# A nanobody interface with the toxin RelG

The target was the bacterial toxin RelG.

Target sequence: MAAYSIFLKESVRKDLESIPKSDLQRIMVRIGSLADDPRPTGCEKLSGQEKYRLRQGNYRIIYSIQDAELTIWVVKVGHRREVYRS

Starting nanobody, numbered sequentially along the chain: QVQLQESGGGLVQAGGSLRLSCAASGSISDIFETGWYRQAPGKEREFVAAINIGGSTNYADSVKGRFTISRDNAKNTVYLQMNSLKPEDTAVYYCAVGEYFGEEFSYWGQGTQVTVSS

Backbone model:
Amino acid sequence: MAAYSIFLKESVRKDLESIPKSDLQRIMVRIGSLADDPRPTGCEKLSGQEKYRLRQGNYRIIYSIQDAELTIWVVKVGHRREVYRS
Amino acid sequence: QVQLQESGGGLVQAGGSLRLSCAASGSISDIFETGWYRQAPGKEREFVAAINIGGSTNYADSVKGRFTISRDNAKNTVYLQMNSLKPEDTAVYYCAVGEYFGEEFSYWGQGTQVTVSS
Repeated sequence: MAAYSIFLKESVRKDLESIPKSDLQRIMVRIGSLADDPRPTGCEKLSGQEKYRLRQGNYRIIYSIQDAELTIWVVKVGHRREVYRS
Repeated sequence: QVQLQESGGGLVQAGGSLRLSCAASGSISDIFETGWYRQAPGKEREFVAAINIGGSTNYADSVKGRFTISRDNAKNTVYLQMNSLKPEDTAVYYCAVGEYFGEEFSYWGQGTQVTVSS
């Protein structure tokens, strides 16, 4: 199984600033595990896009997969309640 | 600032084993990945192995099957178990860490010498 490189889009820096440290650590652990398994159990492909959603507690991780480049981009991290704010 | 202290280097005969340690201190909460690089005299620094916060590991082809990287979160320490050592593994070994944002390792240790004799 090929290991993927993981990058976080710069806008995600703001997404992470409000997250309590314990939740942030769990989110980052989940993101790191994508390197070995980019489509883990529980991920959902978002309709009409090459993006995926993965849940970690009350948070959602939105990421894209570029299989040819063995690259994952994390593009959004949000609390499920914040869905109605966007 | 992250501070890194390598230890465990030394002189060993070919076929032998060493375990390197990289202890991290300071502002460690943003560490995403810890890795080992090595540099022999007259050569460019080369990647050896890395482990990320999620536990995924990556190895240079030249060390696969012989070296194992692991992490002890309670001690904030990453280990490199080096088995079946060869003279060509002789180098200064550097620990490095990368944070969540950025594509390069940002913090480096001072290095520990590994010498493998025939």

All structures and effects on binding were computed rather than measured, and they may be mistaken.

## CDR2 and the neighbouring loops

The first trial introduced G54S into CDR2, where the glycine had only grazed target residues V29, G32 and S33. The variant ranked lower than the starting design, and no reliable binding pose emerged. There may have been little room for a side chain, or the loop may have needed the backbone flexibility of glycine.

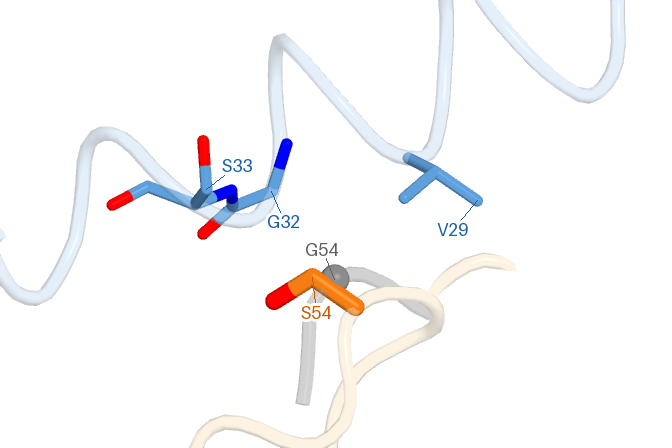
G54S is shown beside target V29, G32 and S33, with the old side chain in gray, the new one in orange and target residues in blue. In every panel, a dashed line is a polar contact in that particular model; the text goes by what most predictions agree on, which may be fewer bonds.

Trial 2 combined F32S/I53V/Y100A. Binder F32 had packed against target I6, M28 and G32, I53 against M28 and V29, and Y100 against L24 and M28. The calculation strongly disfavored the combination and could not place it with confidence. All three mutations shortened side chains surrounding target M28, probably removing hydrophobic burial, although their separate costs were unknown.

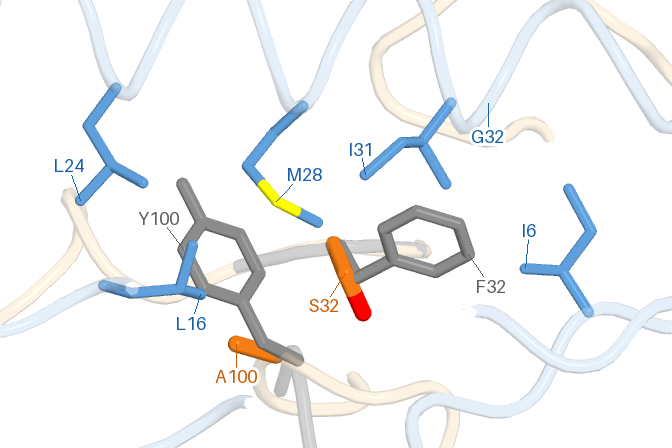
F32S and Y100A are overlaid on the earlier pose, near target I6, L16, L24, M28, I31 and G32.

In trial 3, D30S/I53V altered a CDR1 aspartate with no consistent target contact and the isoleucine resting on target M28 and V29. This pair came out far behind in the prediction, with an uncertain pose. Valine is one carbon shorter than isoleucine and may have covered the patch less well, but D30S could also have contributed.

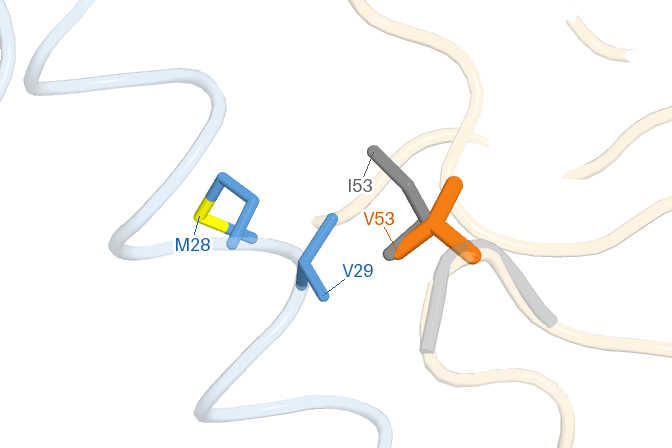
I53V is shown with target M28 and V29.

Trial 4 made S29I/N52D/G54Q. Binder S29 had brushed target K21, N52 had lain against target G32 and hydrogen bonded to its backbone, and G54 had skimmed the same helix. The variant was much less likely to bind, by the model, and had no dependable pose. Aspartate cannot donate a hydrogen bond as asparagine can, and glutamine adds bulk at position 54, so either could have disturbed CDR2.

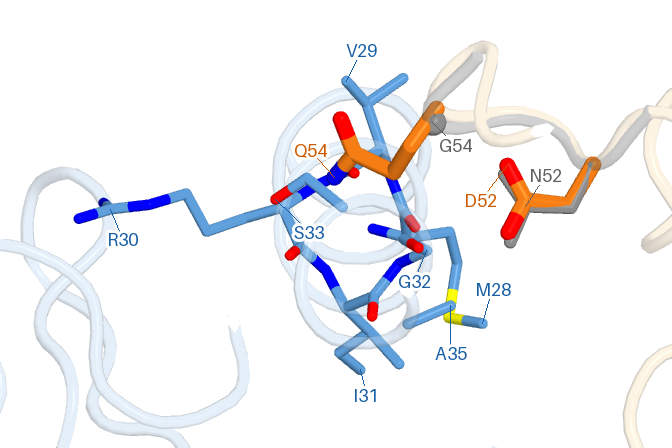
G54Q and N52D are overlaid on the earlier pose, beside the target stretch from M28 to S33 and A35.

Trial 5 tested I53F alone, again at the contact with target M28 and V29. It ranked far lower and could not be docked convincingly. Since phenylalanine is also hydrophobic, this site apparently discriminated by size and shape. The starting design remained the running best.

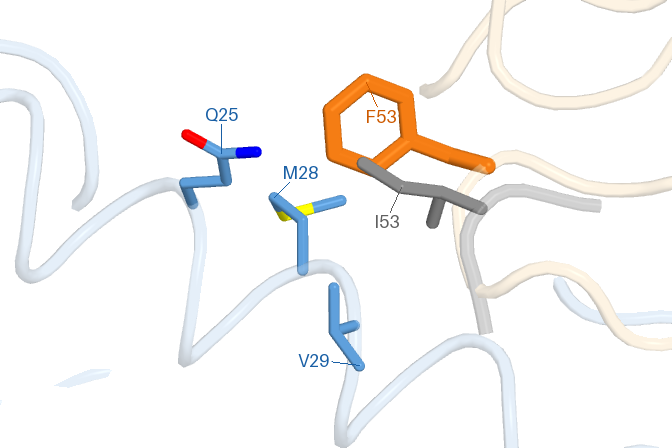
I53F is shown with target Q25, M28 and V29.

## CDR3 and the flanking contacts

Trial 6 paired N58D/E103R. Binder N58 had made no lasting contact, while E103 in CDR3 had packed against target F7. The pair was predicted to strengthen binding greatly and became the running best. Neither new residue touched the target steadily, but the pose shifted. Binder F32 exchanged target I6 and G32 for L24, Y100 moved from L24 to R13, and F101 gained I6. The benefit may have been indirect, and the contacts did not reveal which mutation supplied it.

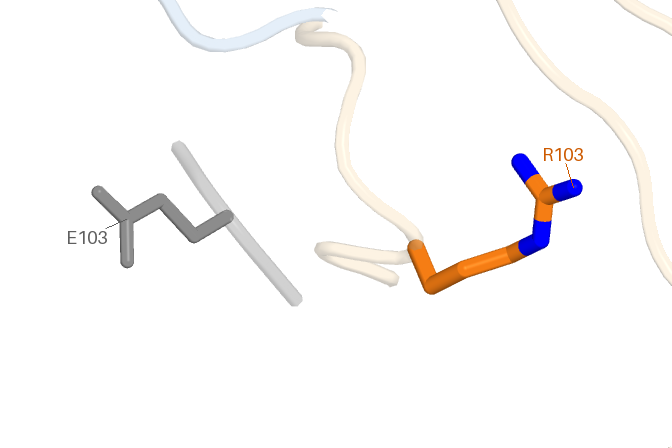
E103R is shown with the old binder overlaid on the new pose and no target residue near enough to be drawn.

On that background, trial 7 introduced F32V/E104F. Binder F32 had been packing against target L24 and M28, and E104 had formed a salt bridge with target R13. The variant ranked far below the running best, without a well-defined pose. A smaller hydrophobic side chain and the loss of a charge pair were both plausible causes.

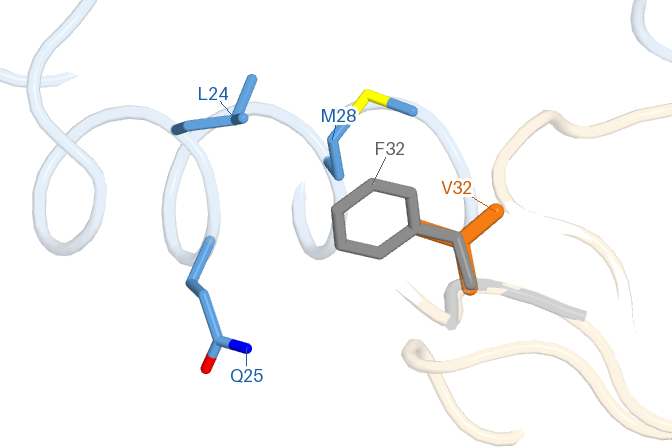
F32V is overlaid on the earlier pose, near target L24, Q25 and M28.

Trial 8, G102Y/E104H, replaced the same glutamate together with a glycine whose backbone had hydrogen bonded to that of target I6. The calculation heavily disfavored it and settled on no clear pose. Tyrosine may have hindered the close approach of the backbones, while histidine could not supply a negative charge for target R13.

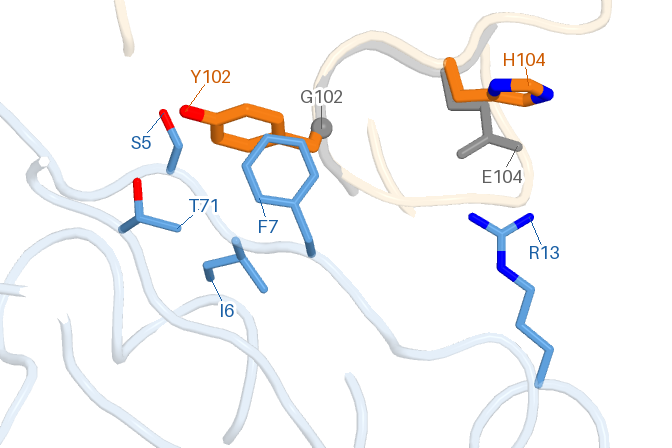
G102Y and E104H are overlaid on the earlier pose, with target S5, I6, F7, R13 and T71.

Trial 9 made G98R at a CDR3 position that had lacked steady contact with RelG. It came out far behind in the prediction. The arginine hydrogen bonded to the backbone of target I6 and packed against F7, but the nanobody adopted a different pose. These local gains presumably did not repay the cost of rearrangement.

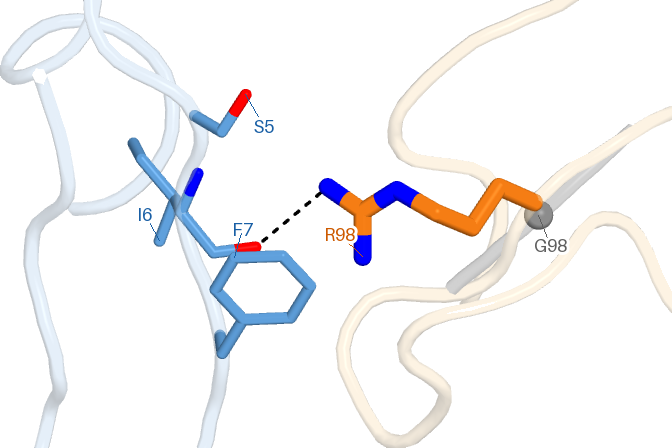
G98R is shown near target S5, I6 and F7, with the old binder overlaid on the new pose.

## The loops along the target helices

Trial 10 examined D30S alone. In the running best, this aspartate had formed a salt bridge with target K21. The mutation was predicted to weaken binding. Serine made no stable contact, suggesting that negative charge near that lysine was useful.

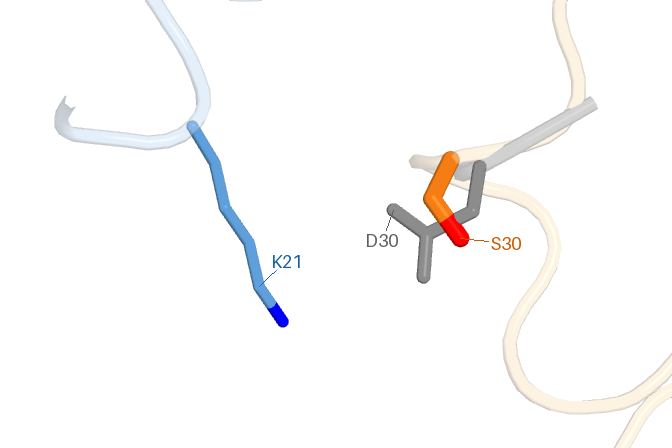
D30S is shown with target K21.

Trial 11 changed the adjacent CDR3 aromatics with Y100D/F101V. Y100 had rested on target L8 and R13, and F101 on I6, L8, M28, I31 and G32. By the model, the variant was far less likely to bind, and its placement was unresolved. Replacing both rings with a charged group and a short side chain probably left the hydrophobic surface poorly covered.

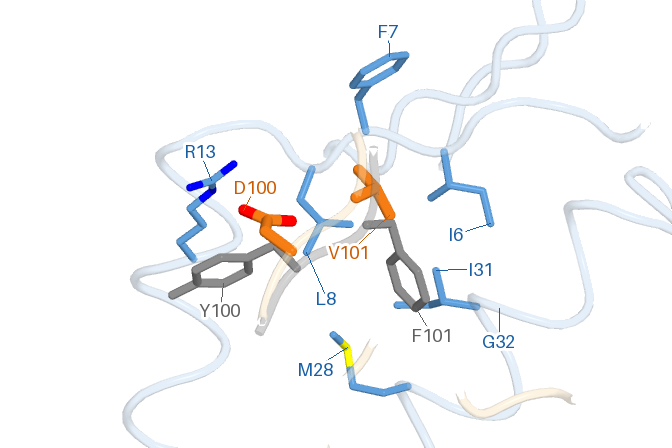
F101V and Y100D are overlaid on the earlier pose, among target I6, F7, L8, R13, M28, I31 and G32.

Trial 12 combined N52M/S56R/E99W. Binder N52 had hydrogen bonded to the backbone of target G32, S56 had hydrogen bonded to D36, and E99 had lightly touched M28. The design ranked much lower, with no trustworthy pose. Methionine could not reproduce the asparagine's hydrogen bond, and the larger side chains may have crowded the interface, even though arginine could in principle pair with target D36.

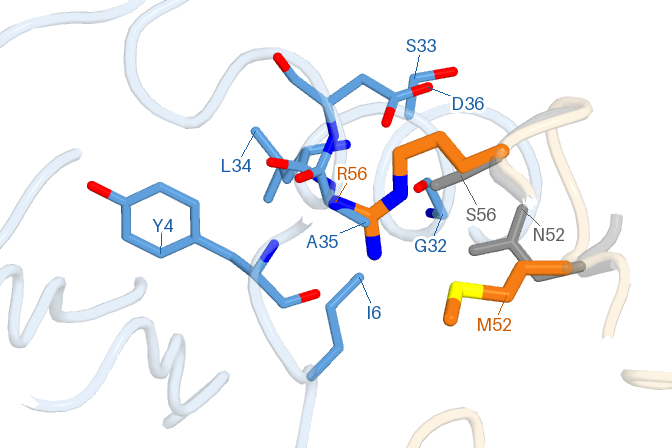
S56R and N52M are overlaid on the earlier pose, near target Y4, I6 and the stretch from G32 to D36.

Trial 13 placed S29D in CDR1, where the serine's backbone had hydrogen bonded to target Q25. The calculation favored this mutation, and it joined N58D/E103R in the running best. The aspartate had no persistent partner, so direct contacts did not explain the gain. Longer-range attraction to target K21 was one possibility.

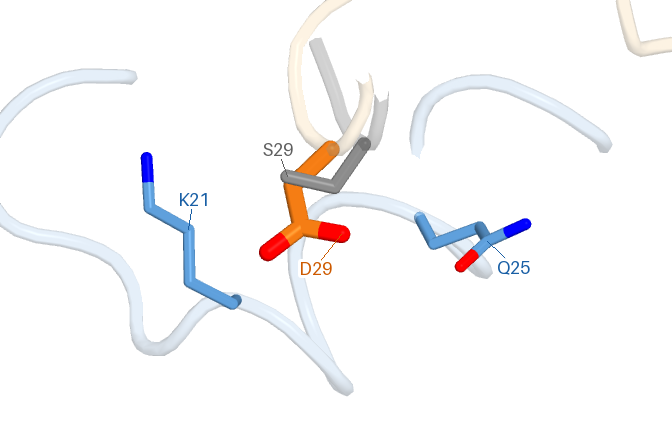
S29D is shown with target K21 and Q25.

Trial 14 introduced I53N/G54L/E104D, altering the isoleucine on target M28 and V29, the glycine beside that helix and the glutamate paired with R13. The combination was predicted to weaken binding substantially. Binder D104 kept the salt bridge and L54 packed against target V29, but N53 lost steady contact. As the pose shifted, binder Y100 gained target L16 and M28, while F32 left L24 and N52 lost G32. Disruption of CDR2 seemed the likeliest cause.

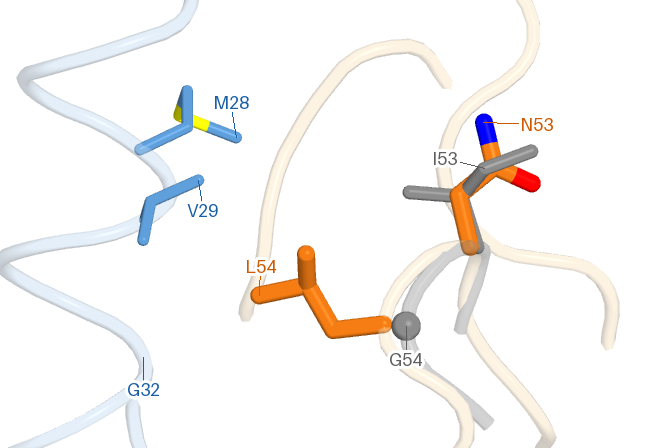
G54L and I53N are shown near target M28, V29 and G32, with the old binder overlaid on the new pose.

Trial 15 made S56N, replacing the serine that had hydrogen bonded to target D36. It ranked far lower. Asparagine retained a hydrogen bond to D36 and also packed against target A35 and D36, so the contacts offered no evident explanation. The site may simply have suited a smaller polar group.

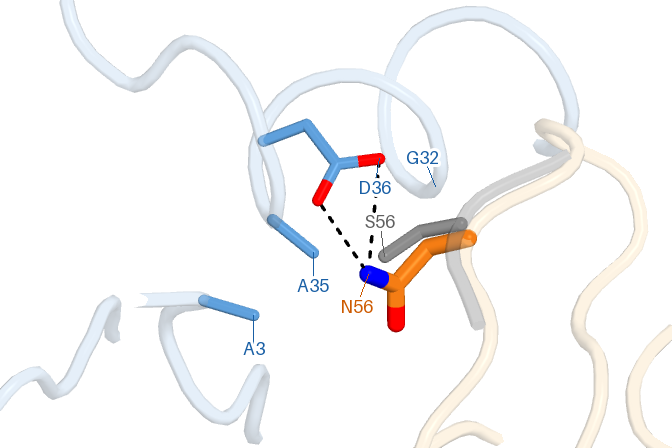
S56N is shown with target A3, G32, A35 and D36.

Trial 16 combined D30S/D58N/G98R. Binder D30 had paired with target K21, while D58 and G98 had no regular partners. The variant came out ahead in the prediction and became the running best. S30 lost the salt bridge, the restored N58 grazed target A3, and R98 hydrogen bonded to the backbone of I6 and packed against F7. In the shifted pose, binder F32 traded target L24 for I6, I31 and G32, Y100 left R13, and F101 left I6.

D30S and G98R had each ranked lower alone, so their effects apparently depended on context. Binder D29 now paired with target K21, perhaps making D30 dispensable, but no single mutation could be credited.

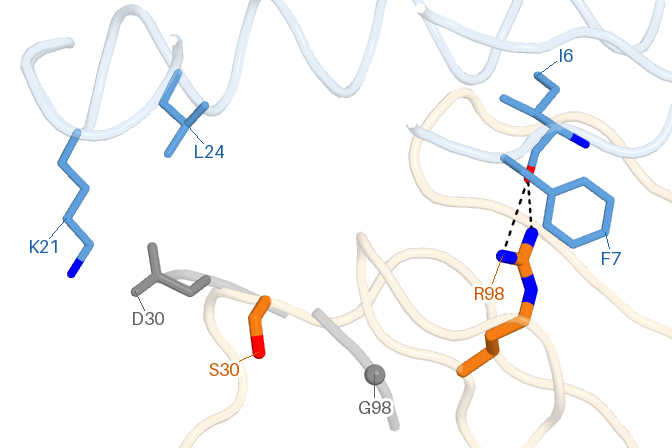
G98R and D30S are shown with target I6, F7, K21 and L24.

## The interface as a whole

The best design carried S29D/D30S/G98R/E103R, ranked far higher than the start and had a confidently predicted interface.

Final nanobody: QVQLQESGGGLVQAGGSLRLSCAASGSIDSIFETGWYRQAPGKEREFVAAINIGGSTNYADSVKGRFTISRDNAKNTVYLQMNSLKPEDTAVYYCAVREYFGREFSYWGQGTQVTVSS

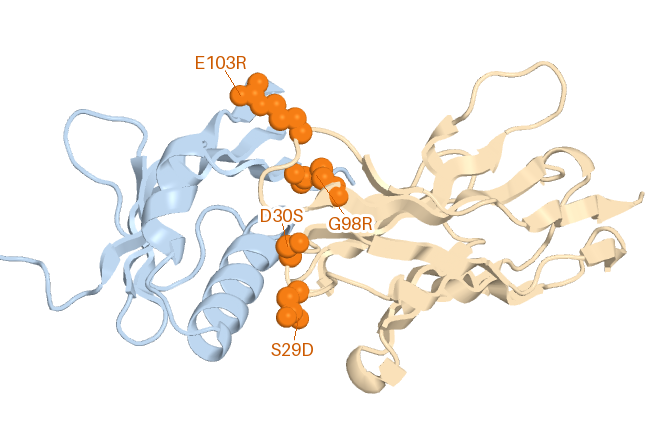
The final complex is shown with the target in pale blue, the binder in pale orange and side chains differing from the start as orange spheres.

The predictions favored a hydrophobic centre formed by binder F32 on target I6, M28, I31 and G32, I53 on M28 and V29, Y100 on L24 and M28, and F101 on L8, V12, R13 and L16. Aromatic rings suited positions 32, 100 and 101, although these were only tested in combinations, whereas position 53 preferred isoleucine. In CDR2, the calculation favored glycine at 54 and compact hydrogen-bonding residues at 52 and 56, with both N52 and S56 reaching the backbone of target G32 and S56 also reaching D36.

At the edges, the predictions favored a CDR1 aspartate near target K21, binder R103 against target W73 and, only alongside other mutations, R98 at target I6 and F7. Shrinking the aromatics, enlarging the CDR2 residues and replacing G102 or E104 all occurred in disfavored variants, and additional contacts alone did not assure stronger predicted binding.